Q: The target is the C-type lectin lectoxin-Thr1 from Anolis, or possibly one domain of it: MDRFLSCTLGFVMVGLSLQGRTKQDAAVKSCPPELLSYRKDCYKFFSFKVSWIEAEKICQDYMPGAHLTSVDSFAEMSEIDTYVLDNYNYFENVWIGLYRVGKNKSIPAEKIKWFWSDGSSSRYRYWDEGEPNNKNYRENCVELLHDTGFRYWNDEDCDSKRRFLCKYKL

The starting design is a minibinder of 84 residues: MSIEEELDLGDGIVAFIEYSKNSLMVPIEDELTDAHGLFTFTDVKAENITVKDNFFEYRSDDNLVRLRLDKDTGEPEIIIKSLQ

Folding the sequences together gives this model.
């Protein structure tokens, strides 16, 4: 019957870019001044603390196509860590969009399958020394570490309350 | 109450169900193309969730999520929509 409901991959249409594309063709858009702008993306920091899943929902509610941020390159990571450190150094870690699911808690760290909440296929990673360690076999979400200047990553219990960074495409 | 399930929906499509503390996470992956997406819901009451043999449904006033392998057609059934 309805062909676009048969597969979520055609459904990377959940809040994805569909409604904003024609308007971008009509006018050049820029990020709001308080947001980080890098290439075609805008980044919004939220300073209140929530669980990872709450943070992801807040991102999605903030702007169509927004999610907890993915990171595709060292250049992007450098823009992010500088932005957060210079403007929002609250001495608390920050959620990003990397997560894992599942029952594979004893698998070696290099064989763990990680997903970006925005559907990015990026394989870029910047784990802190000894990470991911999956402490207590409960650390399924990923945060930027404040004591590394928000550059290095740690796996963390998704129920932990953290500040967070959203990303959306212009 | 908590739920951790993995559903094989056919055609290389796998869905994961992660429910705890009234939060529901539904990652969906196409293993053939490596494409994936994530659906999240908060304030989810356990009474609104049905999980059984390779079938998942979440229904609230605002949302319907239904995931299964349709045994009659052999194809994935993936319904994710707002009811408002």
């Amino acid at each position: 019957m309805d062909r676009f409901l048969s597969c979520t991959l055609g459904f990377v249409m959940v809040g994805l870019s569909l409604q904003g594309r024609t308007k971008q063709d009509a006018a050049v858009k820029s990020c709001p001044p308080e947001l980080l702008s890098y290439r075609k993306d805008c980044y919004k920091f939220f300073s209140f603390k929530v669980s990872w899943i709450e943070a992801e929902k807040i991102c999605q509610d903030y702007m169509p196509g927004a999610h907890l941020t993915s990171v595709d390159s060292f250049a992007e990571m450098s823009e992010i860590d500088t932005y957060v450190l210079d403007n929002y150094n609250y001495f608390e870690n920050v959620w990003i969009g990397l997560y894992r699911v599942g029952k594979n808690k004893s698998i070696p760290a290099e064989k763990i399958k990680w997903f970006w909440s925005d559907g990015s296929s990026s394989r870029y990673r910047y784990w802190d020394e000894g990470e991911p360690n999956n402490k207590n076999y409960r650390e399924n979400c990923v945060e930027l570490l404040h004591d590394t200047g928000f550059r290095y990553w740690n796996d963390e219990d998704c129920d932990s309350k953290r500040r967070f960074l959203c990303k959306y495409k212009l | 109450m908590s739920i951790e399930e993995e559903l094989d929906l056919g055609d290389g499509i796998v869905a994961f169900i992660e429910y705890s503390k009234n939060s529901l996470m539904v990652p969906i992956e196409d293993e053939l193309t490596d494409a994936h997406g994530l659906f999240t819901f908060t304030d989810v009451k356990a009474e609104n969730i049905t999980v059984k043999d390779n079938f998942f449904e979440y229904r609230s006033d605002d949302n319907l999520v239904r995931l299964r392998l349709d045994k009659d057609t052999g194809e994935p059934e993936i319904i994710i929509k707002s009811l408002q």

Where do they meet?

A: The binder lays a sheet against the target's helices and loops. Its second and third strands cover the target's Tyr99 and Val101, and the third also reaches Trp52, Ile53, Lys113 and Phe115. Its fourth strand runs from the target's Phe115 and Gly119 across to Ile53 and Lys57, while binder Lys21, in a loop, forms a salt bridge with target Asp159.

The structures are computed, and every verdict on binding is a prediction from the modelled interface, not a measurement. Each mutant is compared with the parent, meaning the best design so far.

Q: What does Glu5Arg do, in the binder's first strand?

A: Predicted binding is essentially unchanged, and the parent stays. Glu5 only grazes the target's Lys103, and the arginine finds no lasting partner, although the pose shifts. This position seems too peripheral for a charge reversal to matter.

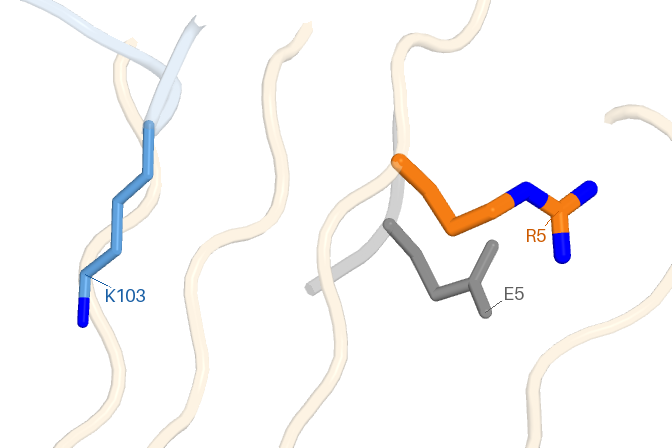
Glu5Arg near target Lys103, with the old side chain in gray, the new one in orange and target residues in blue. In every panel, a dashed line is a polar contact in that particular model; the text counts only contacts that most of the models share.

Q: And Ile28Lys, in the third strand?

A: Predicted affinity is far lower, so the change is dropped. Ile28 has no steady contact with the target, yet the mutant has no reliable pose, and the contacts don't explain why. Replacing a branched hydrophobic residue with a charged one may disturb the binder's own packing.

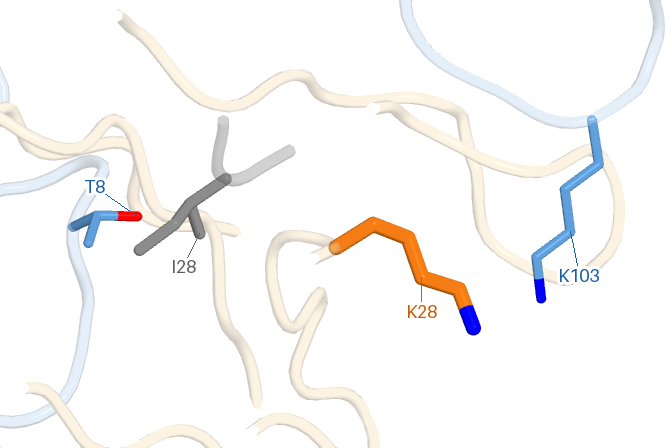
Ile28Lys laid onto the parent's pose, with target Thr8 and Lys103.

Q: How does Phe16Ile fare, in the second strand?

A: This mutant is less likely to bind, by the model, and is set aside. Phe16 rests against the target's Val101, whereas with isoleucine the binder cannot be placed with confidence. Both side chains are hydrophobic, so the reach and flat face of the ring may be what counts.

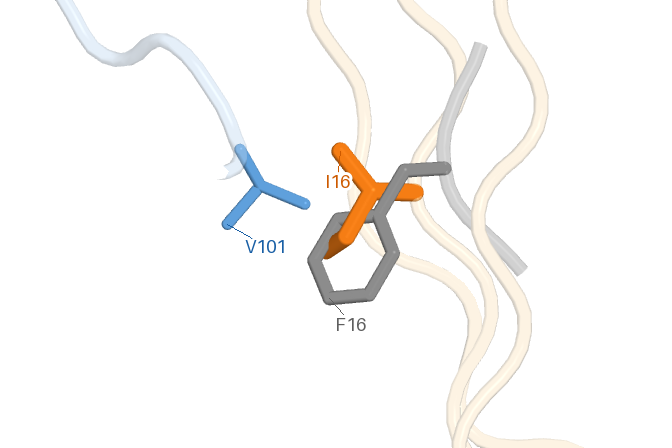
Phe16Ile beside target Val101.

Q: What about Ala35Ser, in the fourth strand?

A: Predicted affinity is about the same, and the parent is kept. Neither alanine nor serine holds a contact with the target. The pose moves, bringing binder Ile13, Asp30 and Ile78 against target Phe4, but that adds no evident benefit.

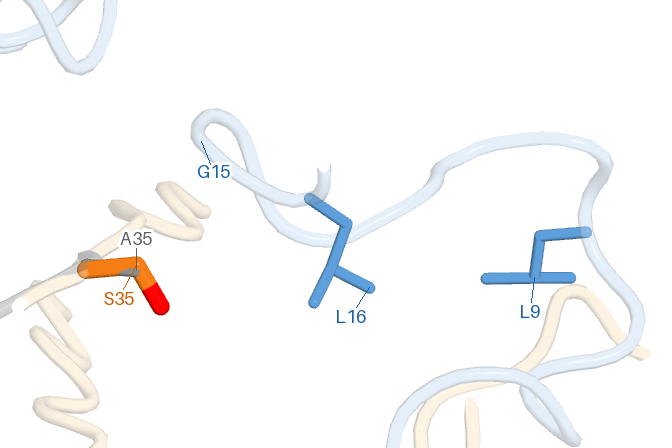
Ala35Ser with target Leu9, Gly15 and Leu16.

Q: What happens with Phe16Tyr?

A: Predicted binding is improved, and this mutant becomes the parent. Tyrosine packs against the target's Val101 as phenylalanine does, while binder Glu18 loses its hydrogen bond to the backbone of target Gly102. Together with the isoleucine result, this suggests that an aromatic ring suits the spot. The added hydroxyl makes no clear bond to the target, so the gain itself is unexplained.

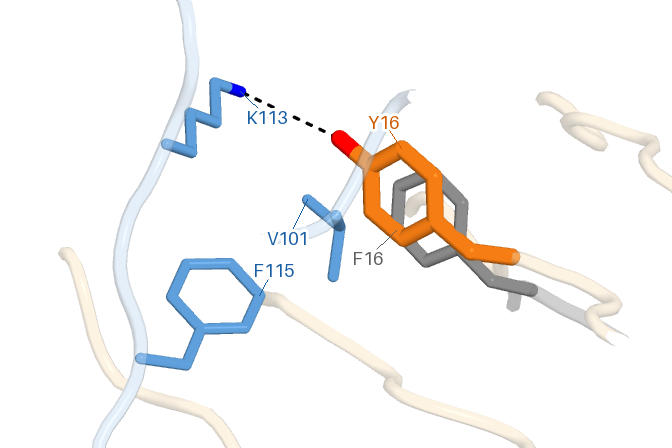
Phe16Tyr with target Val101, Lys113 and Phe115.

Q: And Pro27His, in the third strand?

A: Predicted affinity is higher, so His27 is carried forward with Tyr16. In the parent, proline lies against the target's Tyr99, Val101 and Phe115. Histidine keeps that packing and adds a hydrogen bond to Tyr99, plausibly a good match for a patch that is largely hydrophobic but offers a polar group. It also restores a backbone NH, which strands generally favor.

The pose shifts as well. Binder Asp34 takes over from Glu29 and Glu31 in pairing with target Lys113. Binder Thr40 and Thr42 gain contact with target Glu56 and Glu54 respectively, and binder Met25 leaves target Trp52. The benefit may therefore extend beyond the new hydrogen bond.

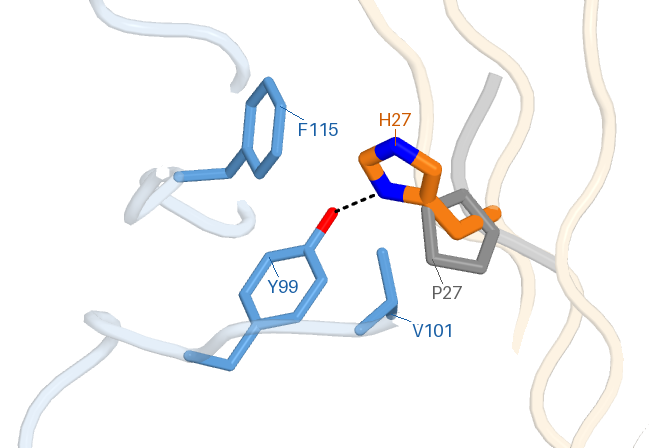
Pro27His with target Tyr99, Val101 and Phe115.

Q: What comes of Thr40Ala, in the fourth strand?

A: By the model, this mutant is more likely to bind, and it takes over as the parent. Threonine sits against the target's Ile53 and Glu56. Alanine sits against Glu56 and Lys57 in an adjusted pose, and binder Leu38 now reaches Glu56 too. The smaller side chain probably lets the strand settle more comfortably against this helix.

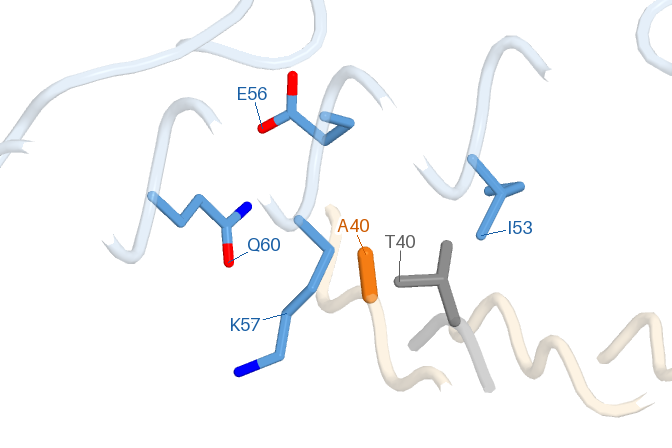
Thr40Ala with target Ile53, Glu56, Lys57 and Gln60.

Q: How about Glu18Gln, in the second strand?

A: There is no real change in predicted binding, and Glu18 stays. In the parent it forms a salt bridge with the target's Lys105, while the neutral glutamine has no steady partner. The pose shifts and binder Ser20 gains a hydrogen bond to target Asp159. Either that compensates, or the salt bridge contributes little.

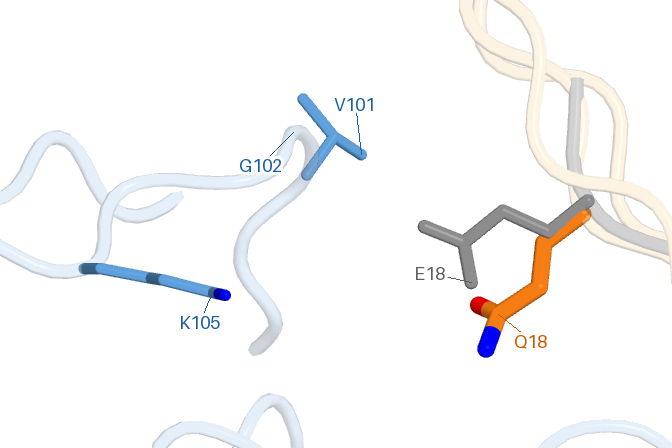
Glu18Gln with target Val101, Gly102 and Lys105.

Q: What does Phe39Pro do, in the fourth strand?

A: Predicted binding is sharply reduced, and the change is discarded. Phe39 makes no lasting target contact, but the proline mutant has no dependable pose. Proline lacks a backbone NH and restricts the chain, so it may distort the strand that presents the binder's Leu38 and Ala40. Losing the ring could also weaken the fold.

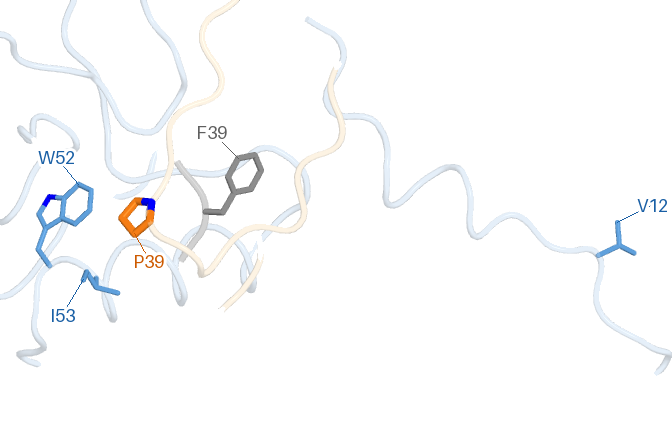
Phe39Pro with target Val12, Trp52 and Ile53.

Q: And Ile80Tyr, in the eighth strand?

A: Predicted affinity holds about level, so the parent stands. Isoleucine just brushes the target's Cys7, and the larger tyrosine makes no steady contact. The pose moves and binder Met25 comes away from target Val101, at no apparent cost.

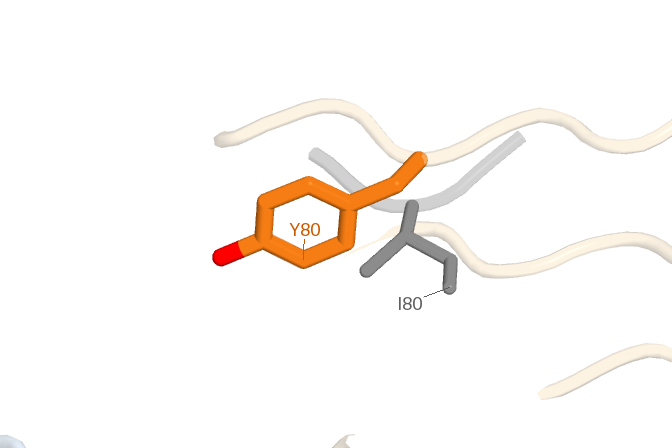
Ile80Tyr, with no target residue close enough to be drawn.

Q: What is the result of Glu18Asn?

A: The mutant is about as likely to bind as the parent, by the model, and is not adopted. The shorter amide gives up the salt bridge to target Lys105 and holds no contact of its own. As the pose shifts, binder Ser20 again bonds to target Asp159, and binder Met25 loses target Val101. Like glutamine, asparagine suggests that the negative charge is dispensable.

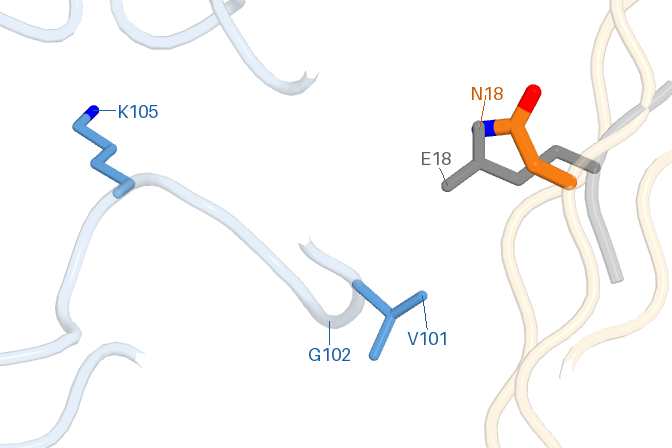
Glu18Asn with target Val101, Gly102 and Lys105.

Q: How does Phe39Tyr compare?

A: Predicted binding is effectively unchanged, and Phe39 remains. Neither ring engages the target steadily. Tyrosine preserves both the aromatic bulk and a normal backbone, which proline does not, consistent with a role in supporting the binder's own structure.

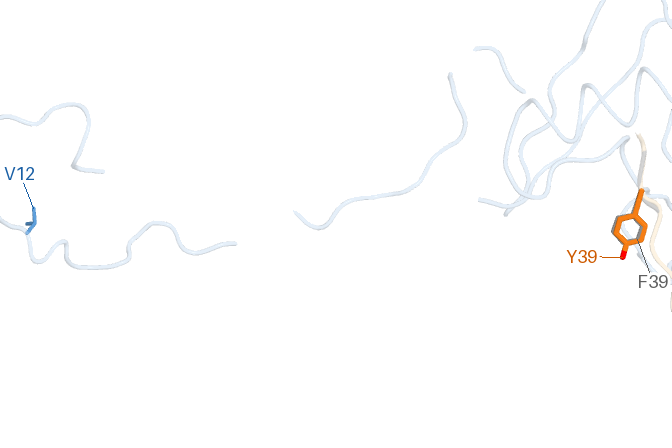
Phe39Tyr near target Val12.

Q: What about His27Glu?

A: Predicted affinity is much lower, so histidine stays. In a shifted pose, glutamate still packs against the target's Tyr99 and hydrogen-bonds to it, but loses Val101 and Phe115. The hydrogen bond alone is evidently not enough. Proline and histidine both cover those hydrophobic neighbors, where a carboxylate is probably a poor fit.

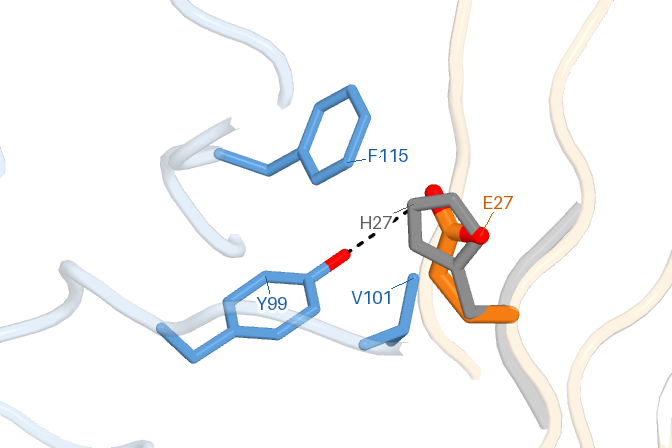
His27Glu with target Tyr99, Val101 and Phe115.

Q: And Glu6Arg, in the first strand?

A: It leaves predicted affinity roughly where it is, and the parent is retained. Glu6 makes only glancing contact with the target's Lys103, and arginine forms nothing lasting. As at position 5, the charge seems to matter little at this edge.

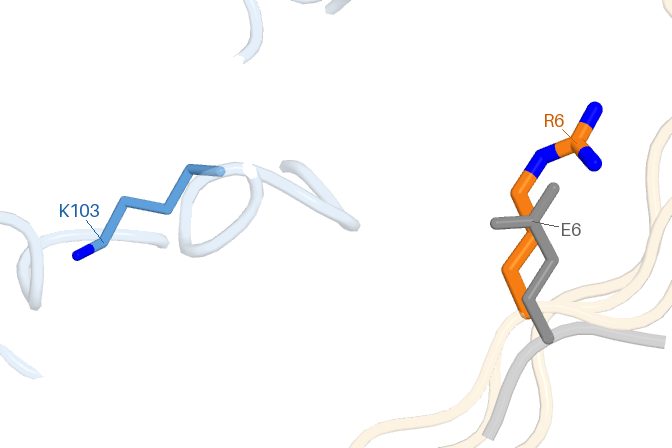
Glu6Arg near target Lys103.

Q: What happens with Glu18Lys?

A: Predicted binding is about the same, so the change is not kept. Lysine loses the salt bridge with target Lys105 and finds no replacement, and binder Met25 slips off target Val101. This time binder Ser20 gains no hydrogen bond, which favors the reading that the salt bridge contributes little.

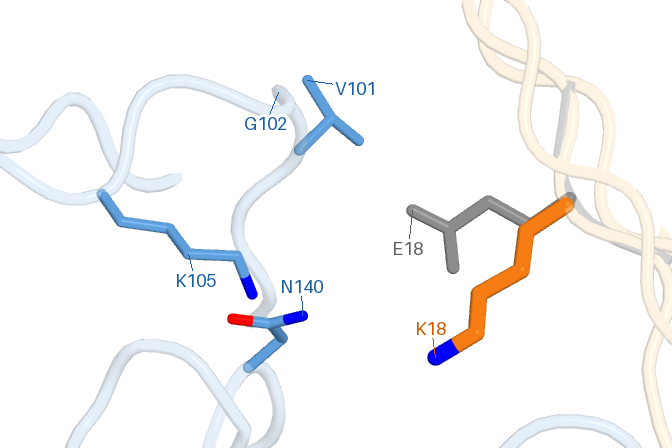
Glu18Lys with target Val101, Gly102, Lys105 and Asn140.

Q: How does Glu6Lys fare?

A: By the model, it is neither clearly more nor less likely to bind, and the parent stays. The faint contact with target Lys103 disappears, while binder Glu4 comes to rest against that residue. Lysine, like arginine, appears to be tolerated here without contributing.

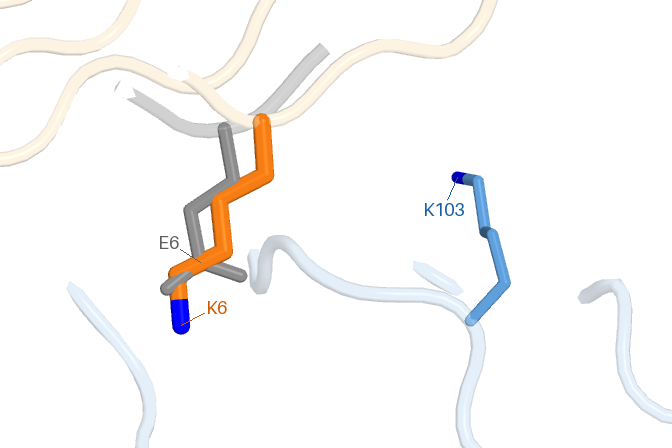
Glu6Lys near target Lys103.

Q: And Ala40Leu?

A: Predicted binding is reduced, so alanine is kept. Leucine touches the target's Ile53 and Glu56, as threonine does, instead of alanine's Glu56 and Lys57. The pose shifts, and binder Met25, Leu38 and Thr42 lose their respective contacts with target Val101, Glu56 and Glu54. Since both larger residues do worse than alanine, bulk here probably keeps the sheet from seating well.

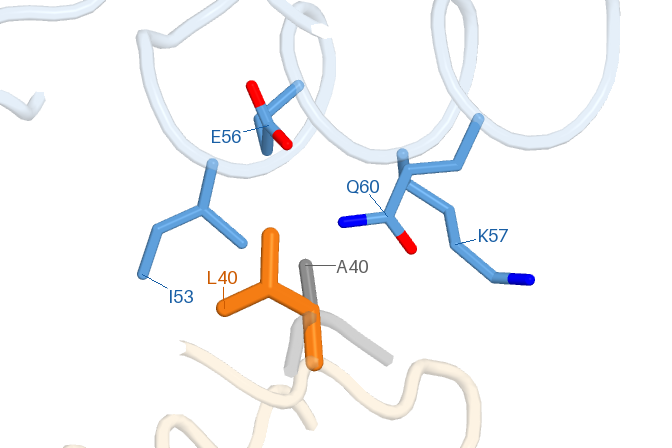
Ala40Leu with target Ile53, Glu56, Lys57 and Gln60.

Q: Which design comes out best overall?

A: The one combining Phe16Tyr, Pro27His and Thr40Ala. Its predicted affinity is far higher than the starting design's, and its interface is modelled with confidence.

Its sequence is: MSIEEELDLGDGIVAYIEYSKNSLMVHIEDELTDAHGLFAFTDVKAENITVKDNFFEYRSDDNLVRLRLDKDTGEPEIIIKSLQ

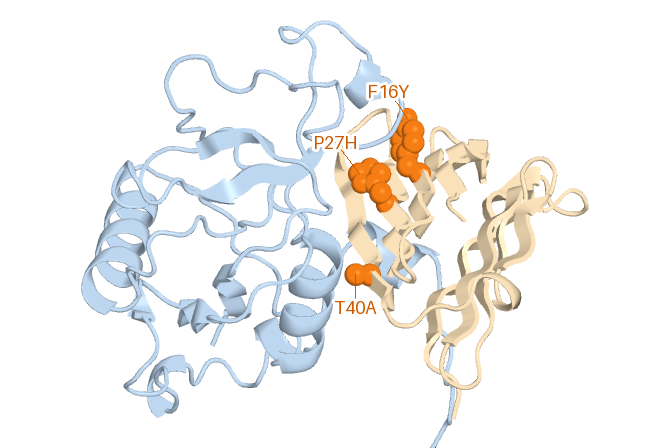
The whole final complex, with the target in pale blue, the binder in pale orange and the side chains that differ from the start as orange spheres.

Q: What does this target want from a binder?

A: The predictions favor good coverage of the target's Tyr99, Val101 and Phe115. Binder position 16 does best with an aromatic ring, preferably tyrosine, against target Val101 and Gly102. Position 27 does best with histidine, which packs across the patch while hydrogen-bonding to Tyr99. Against the helix bearing target Glu56 and Lys57, position 40 favors something as small as alanine.

Other contacts complete the modelled interface, though no mutant tests them directly. Binder Met25 lies on target Ile53, Tyr99 and Val101, and binder Leu38 on target Trp52, Glu56, Tyr99 and Ser117. Binder His36 packs on target Phe115 and bonds to the backbone of Trp116, while binder Lys21 and Asp34 pair with target Asp159 and Lys113 respectively.

Charge at binder positions 5, 6 and 18 makes little predicted difference. What the predictions disfavor is isoleucine at 16, glutamate at 27 and bulk at 40, along with lysine at 28 or proline at 39, where the original residues make no steady target contact but may hold the binder's sheet in shape.